# Mutating a nanobody against an ECF sigma factor

The surface covered by this nanobody has two parts: a helical face, where aromatic and aliphatic side chains lie among a few charged ones, and a loop near the end of the chain that carries a tryptophan. It belongs to an RNA polymerase sigma-70 factor of the ECF subfamily, from Nocardioidaceae.

Target sequence: MSTANLSDPDLRRLLVRAATGDVEAFLDFYDATCAVTWRLELCRHGHADRAKDAVTRRYVGAWLHAAAQARSGLSARAWLLSLSPDLMPPLAWDDVARVGA

Starting nanobody: QVQLQESGGGLVQPGGSLRLSCAASGFTLRLSAMSWVRQAPGEGREWVSSIIWIGDSTYYADSVKGRFTIARDNVKNTLYLLMDSLKSDDTAVYYCAKYKDPFGLDNEYDYWGQGTQVTVSS

All structures and changes in binding described here were predicted by computation, and none was measured. Residues are numbered sequentially along each chain, without an antibody numbering scheme.

In the starting model, CDR1 lay against target V23, E24 and L27 and formed a salt bridge to target D31. CDR2 reached from target Y30 and T56 across to W93 in the loop, while CDR3 rested on target F26, V60, W63 and L64. Each mutant was made from the best design so far and compared with it.

## Y109W

Binder Y109, in CDR3, only grazed target R98, V99 and G100. Replacing it with tryptophan left predicted affinity about the same, and the starting design was retained. The larger ring found no steady partner, which suggests that this position contributed little. Elsewhere, binder S57 lost its hydrogen bond to target T56.

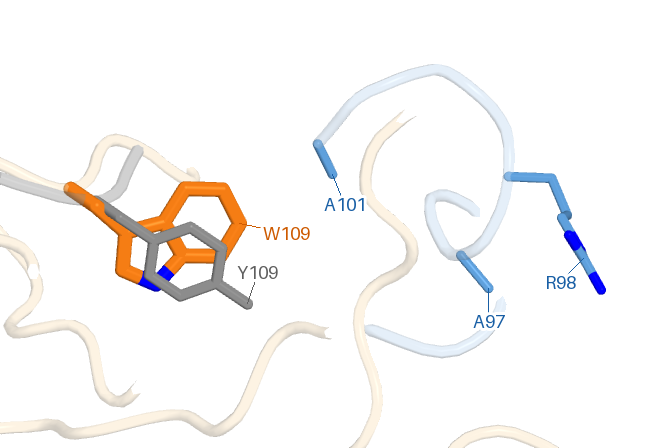
Y109W near target A97, R98 and A101, with the old side chain gray, the new one orange and target residues blue. Here and below, any dashes link polar atoms that lie close in one sampled model; the description keeps to bonds found in a majority of the models.

## L31K/P102S

This mutant put polar residues in place of binder L31, which lay against target V23, E24 and L27, and binder P102, which touched target V23. It ranked about level with the starting design and was set aside. The lysine kept V23 and L27 and formed a salt bridge with E24, whereas the serine hardly reached V23. A gain may have offset a loss, or both may have been minor.

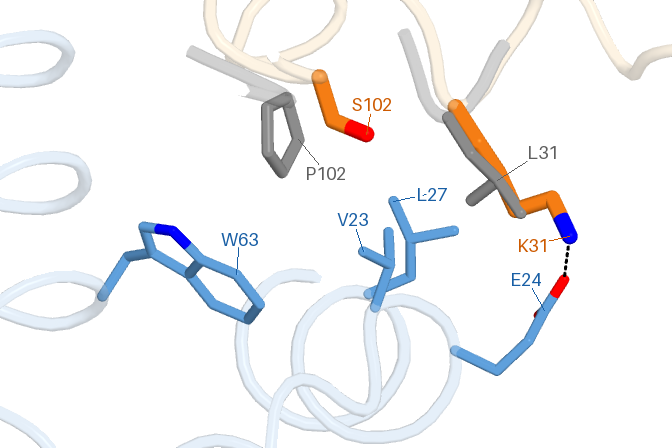
L31K/P102S with target V23, E24, L27 and W63.

## S50I/N107H/Y109W

All of these binder positions skimmed the target loop: S50 at W93, N107 at D95, V96 and R98, and Y109 at R98 through G100. Predicted affinity was essentially unchanged, so the mutations were not kept. Binder I50 and H107 now rested on target W93, and H107 and W109 on target V96. CDR1, however, lost packing against the helical face, possibly cancelling any benefit at the loop.

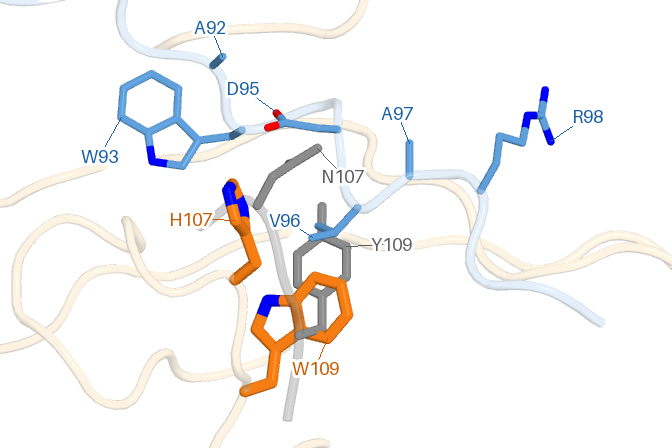
N107H and Y109W beside target W93, D95, V96 and R98.

## Y59A/Y99F/Y109H

Of the binder tyrosines replaced here, Y59 lay against target W93, Y99 had no steady target contact, and Y109 brushed the end of the loop. Predicted affinity rose, and the mutant became the best design so far.

Binder F99 now packed against target W93, A59 still touched that ring, and H109 stayed peripheral. The backbone of binder G55 also gained a hydrogen bond to target K52. Removing the hydroxyl at binder position 99 may have made a better nonpolar seat for the tryptophan, but no mutation was tested alone.

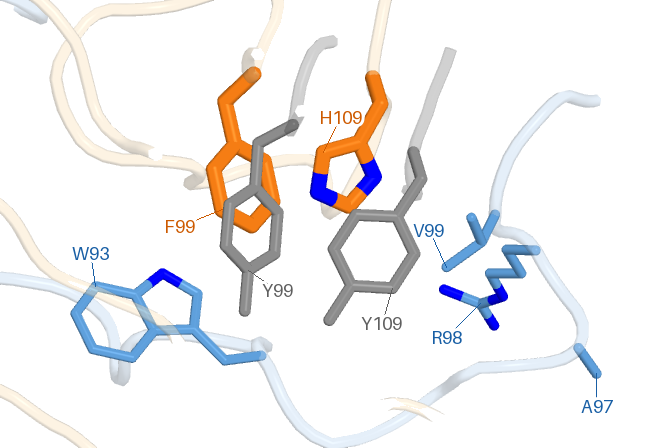
Y99F and Y109H with target W93, A97, R98 and V99.

## I54Y/G104V

Binder I54 sat against target Y30, T56 and Y59, and binder G104 lay just within reach of target A92 and W93. With both enlarged, the mutant ranked far lower and was discarded. No reliable bound arrangement emerged, so contacts could not explain the result. Either side chain might have crowded the interface, or valine might have disfavored a backbone shape available to glycine.

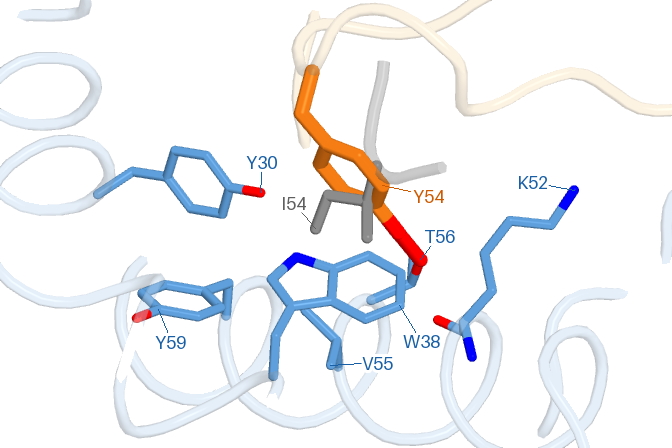
I54Y among target Y30, W38, K52, T56 and Y59.

## G55F

Binder G55, in CDR2, met the target through its backbone hydrogen bond to K52. Phenylalanine here was expected to enhance affinity, and the mutation was carried forward.

The new ring lay against target Y30, V55, T56 and Y59, taking over the T56 and Y59 contacts from binder I54. Binder T28 also gained contacts with target V23 and E24. The likely benefit was the burial of a broad nonpolar ring against a partly aromatic patch, which glycine had no side chain to cover.

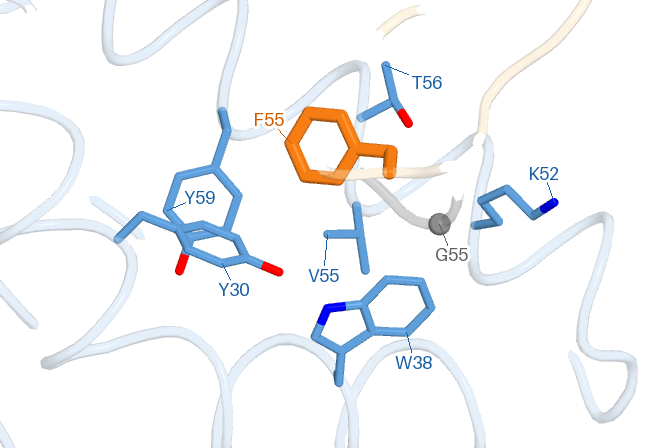
G55F with target Y30, V55, T56 and Y59.

## I54A

Binder I54, which still touched target Y30, was shortened to alanine. Predicted affinity fell, and isoleucine stayed. The alanine contacted target L27 instead, and binder T28 lost its hold on target V23 and E24. A methyl group was probably too small to replace the packing of isoleucine against the tyrosine ring.

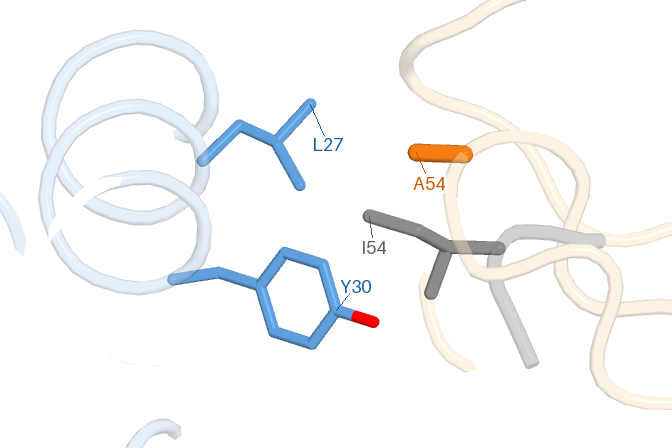
I54A next to target L27 and Y30.

## S57T

Binder S57, hydrogen-bonded to target T56, was changed to threonine. The ranking hardly moved, and serine was retained. Threonine preserved the bond and added packing against target T56 and W93, but the extra methyl group apparently contributed little.

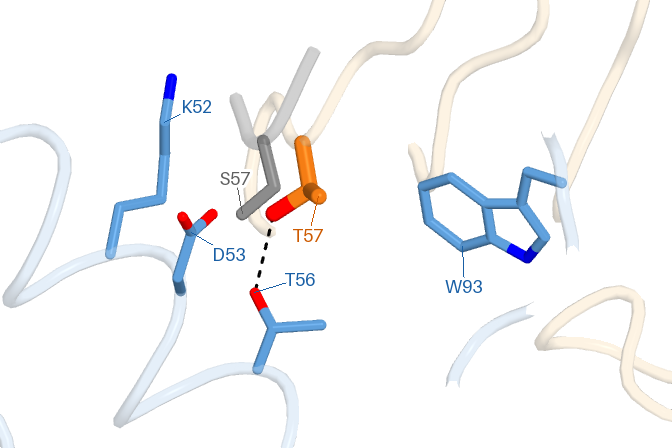
S57T with target K52, D53, T56 and W93.

## S50E

In the best design so far, binder S50 rested against target W93. Glutamate at this position made predicted affinity far lower and was not adopted. The new side chain formed a salt bridge with target R98, but the nanobody shifted on the target and binder T28 lost its contacts. A charge was probably poorly tolerated beside the tryptophan, where isoleucine had fitted in an earlier mutant. A new salt bridge need not repay the disruption of an interface.

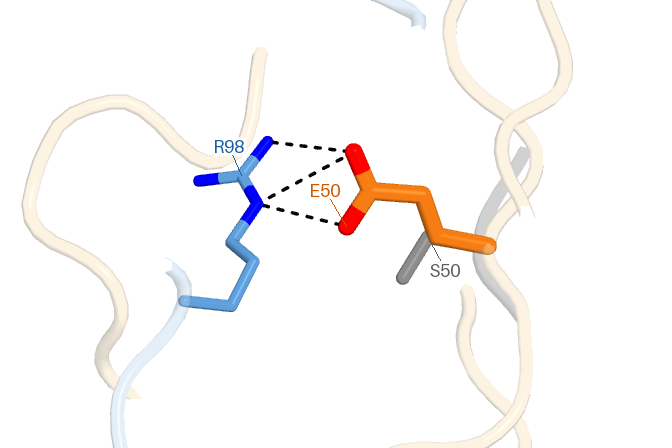
S50E and target R98, with the old binder superimposed on the new pose.

## I52W/F103M/H109W

Before these mutations, binder I52 touched target W93, binder F103 nestled among target F26, V60 and W63, and binder H109 grazed target V99. The mutant ranked far lower and was dropped. Its placement on the target was too uncertain to assign contacts. Since tryptophan at position 109 had been tolerated earlier, suspicion fell on the added bulk at 52 or the lost ring at 103.

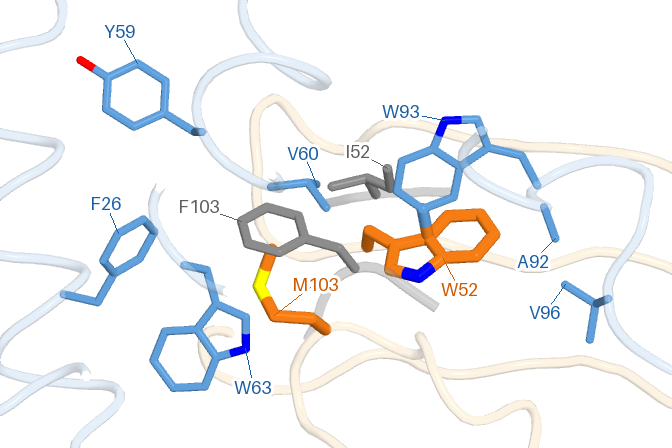
I52W and F103M with target F26, V60, W63 and W93.

## L31G/F55A/H109Y

Binder L31 lay on target V23, F26 and L27, binder F55 covered target Y30, V55, T56 and Y59, and binder H109 remained marginal. Together the mutations were expected to reduce affinity, and none was kept. Glycine scarcely reached V23 and L27, alanine moved to target W38 and K52, and tyrosine made no lasting contact. Lost nonpolar packing at binder position 31, 55 or both was the likely cause, despite new contacts by binder W53.

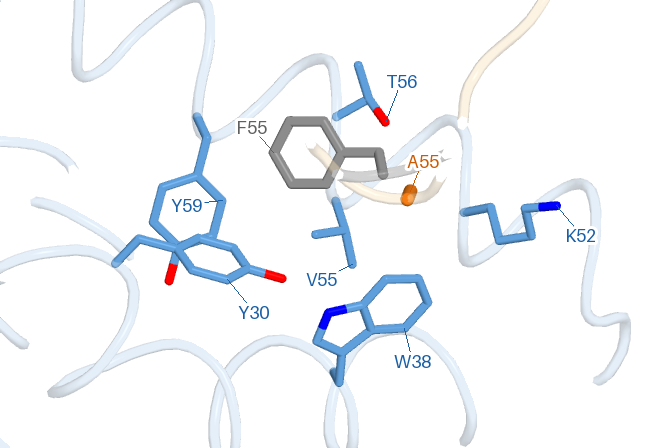
F55A with target Y30, W38, K52, T56 and Y59.

## L31I/F103Y

This mutant changed the branching of binder L31, beside target V23, F26 and L27, and added a hydroxyl to binder F103, beside target F26, V60 and W63. Predicted affinity fell steeply, and both original residues stayed. The complex could not be modelled with confidence. Burying a hydroxyl among nonpolar side chains is a plausible cost, although its effect was not separated from that of L31I.

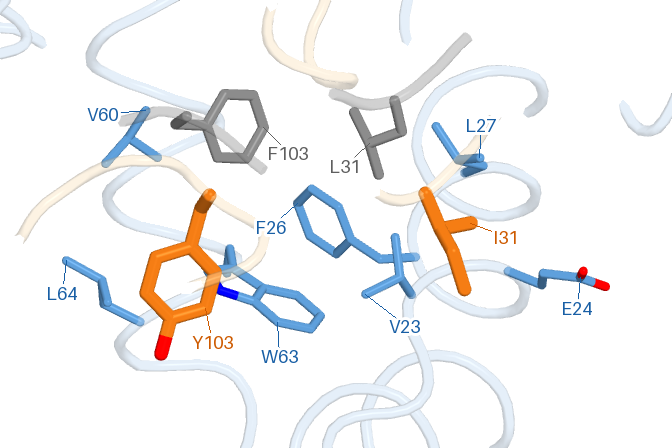
L31I/F103Y with target V23, F26, L27, V60 and W63.

## D56E/F103V/N107W

The backbone of binder D56 was hydrogen-bonded to target K52, binder F103 occupied its patch at target F26, V60 and W63, and binder N107 bonded to the backbone of target D95. The combined mutant ranked far below the best design so far and was discarded. It gave no dependable structure to interpret. This outcome was shared by every mutant that replaced F103, which pointed to a need for that ring, though other mutations were always present.

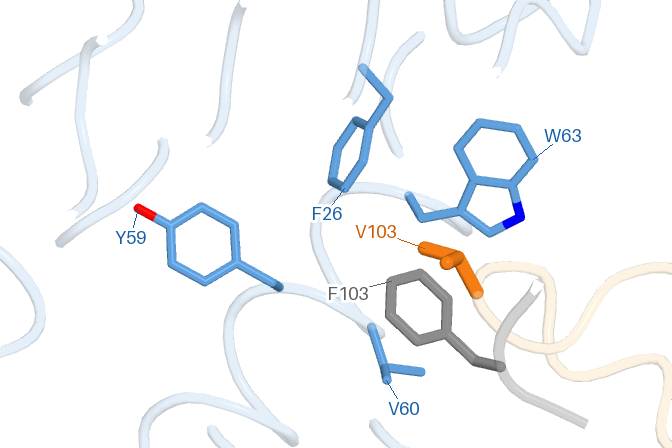
F103V, overlaid on the earlier design's pose, with target F26, Y59, V60 and W63.

## A59Y/P102L

Binder A59, against target W93, was returned to tyrosine, and binder P102, by now against target W63, became leucine. Predicted affinity was higher, making this the best design so far.

The tyrosine reached target L91 as well as W93, and the leucine stayed on W63. Binder D56 gained a salt bridge to target K52, while the contacts of binder T28 disappeared. Fuller nonpolar packing may explain the gain, but it could not be assigned to either mutation. The reversion shows that a residue inherited from a favorable combination can still be worth revisiting.

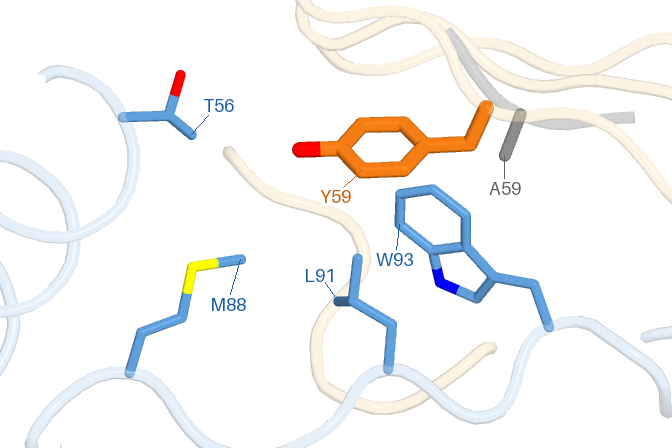
A59Y with target T56, M88, L91 and W93.

## F55Y

A hydroxyl was added to binder F55, whose ring lay against target Y30, T56 and Y59. This was expected to reduce affinity greatly, so phenylalanine remained. The tyrosine packed against target K52 and V55 instead, and the salt bridge from binder R30 to target D31 was lost. The original site probably offered neither room nor a partner for the hydroxyl.

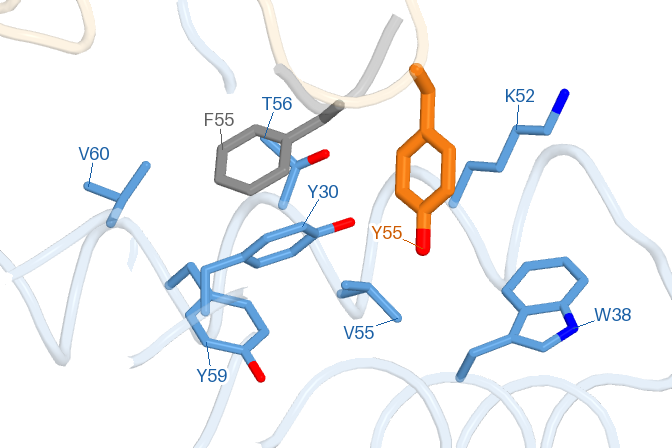
F55Y among target Y30, K52, V55, T56 and Y59.

## N107L

Binder N107 now hydrogen-bonded to the backbone of target A92 and leaned on W93. With leucine in its place, predicted affinity fell sharply, and the mutation was rejected. The leucine made only a backbone-to-backbone hydrogen bond with target G100, and binder G104 lost its backbone bond to target W93. Leucine resembles asparagine in size but lacks its polar amide, which probably helped position the target loop. Histidine, tolerated here in an earlier combination, can also form hydrogen bonds.

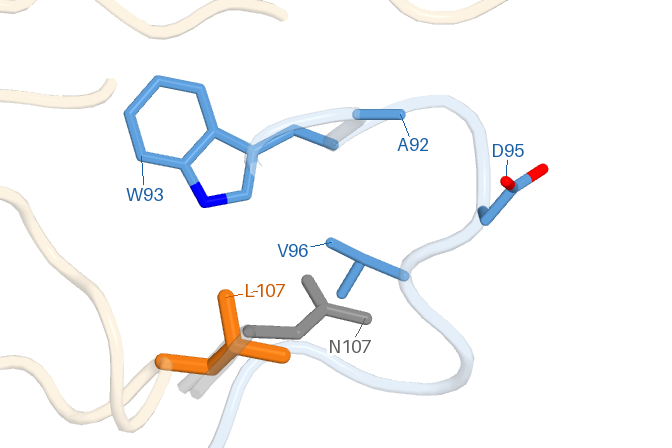
N107L beside target A92, W93, D95 and V96.

## L31G/F55G

These mutations removed the side chains of binder L31, on target V23 and L27, and binder F55, on target Y30, T56 and Y59. The mutant ranked far lower and was not kept. Both glycines made only glancing contact, the nanobody shifted, and binder D56 and S57 lost their polar links to target K52 and T56. The missing side chains may have both buried surface and held neighboring residues in position.

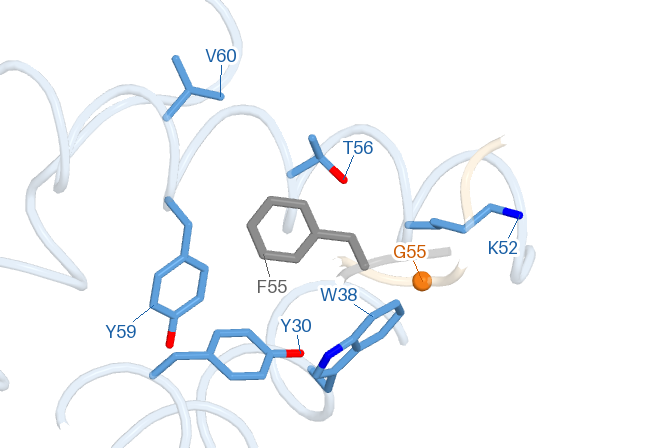
F55G with target Y30, W38, K52, T56 and Y59.

## L31I/S57Y

Binder L31 touched target V23 and L27, and binder S57 hydrogen-bonded to target T56. Replacing them with isoleucine and tyrosine left predicted affinity much as it was, so the best design so far stood.

Isoleucine kept only V23. Tyrosine spread over target K52, D53, T56 and L91 and hydrogen-bonded to D53, but binder N107 lost its bond to target A92, perhaps offsetting those gains. The tolerance of L31I here suggested that F103Y had been the more damaging part of L31I/F103Y.

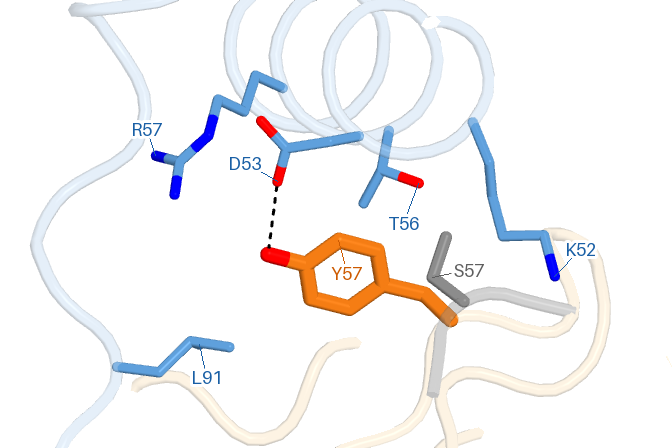
S57Y with target K52, D53, T56, R57 and L91.

## The final design: G55F/Y99F/P102L/Y109H

The best design overall came from Y59A/Y99F/Y109H, then G55F, then A59Y/P102L, which restored the original tyrosine at binder position 59. It ranked far higher than the starting nanobody, and its interface was predicted with confidence.

Final nanobody: QVQLQESGGGLVQPGGSLRLSCAASGFTLRLSAMSWVRQAPGEGREWVSSIIWIFDSTYYADSVKGRFTIARDNVKNTLYLLMDSLKSDDTAVYYCAKFKDLFGLDNEHDYWGQGTQVTVSS

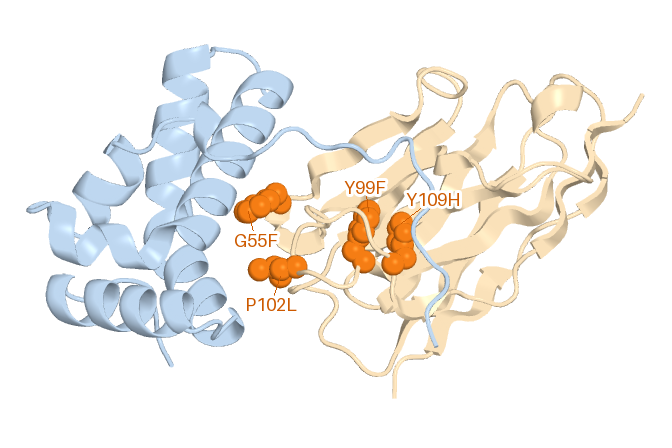
The final complex, with the target pale blue, the binder pale orange and side chains that differ from the start shown as orange spheres.

## What this target wants from a binder

On the helical face, the predictions favored nonpolar rings without hydroxyls. The clearest case was phenylalanine at binder position 55, against target Y30, T56 and Y59. Binder F103, against target V60 and W63, also appeared important, although that evidence came only from combined mutations. Aliphatic side chains surrounded these rings: isoleucine at binder position 54, leucine or isoleucine at 31, and leucines at 102 and 105.

At the loop, the predictions favored uncharged neighbors for target W93, supplied by binder W47, S50, I52, Y59 and F99, along with a hydrogen-bonding side chain at binder position 107. Salt bridges from binder R30 and D56 to target D31 and K52 completed the modelled interface, while binder positions 57 and 109 tolerated substitution.

The changes to avoid, on these predictions, were a negative charge at binder position 50, small residues at 54 or 55, a hydroxyl on the ring at 55, leucine at 107 and probably the replacement of F103. Enlarging positions 54 and 104 together was also strongly disfavored.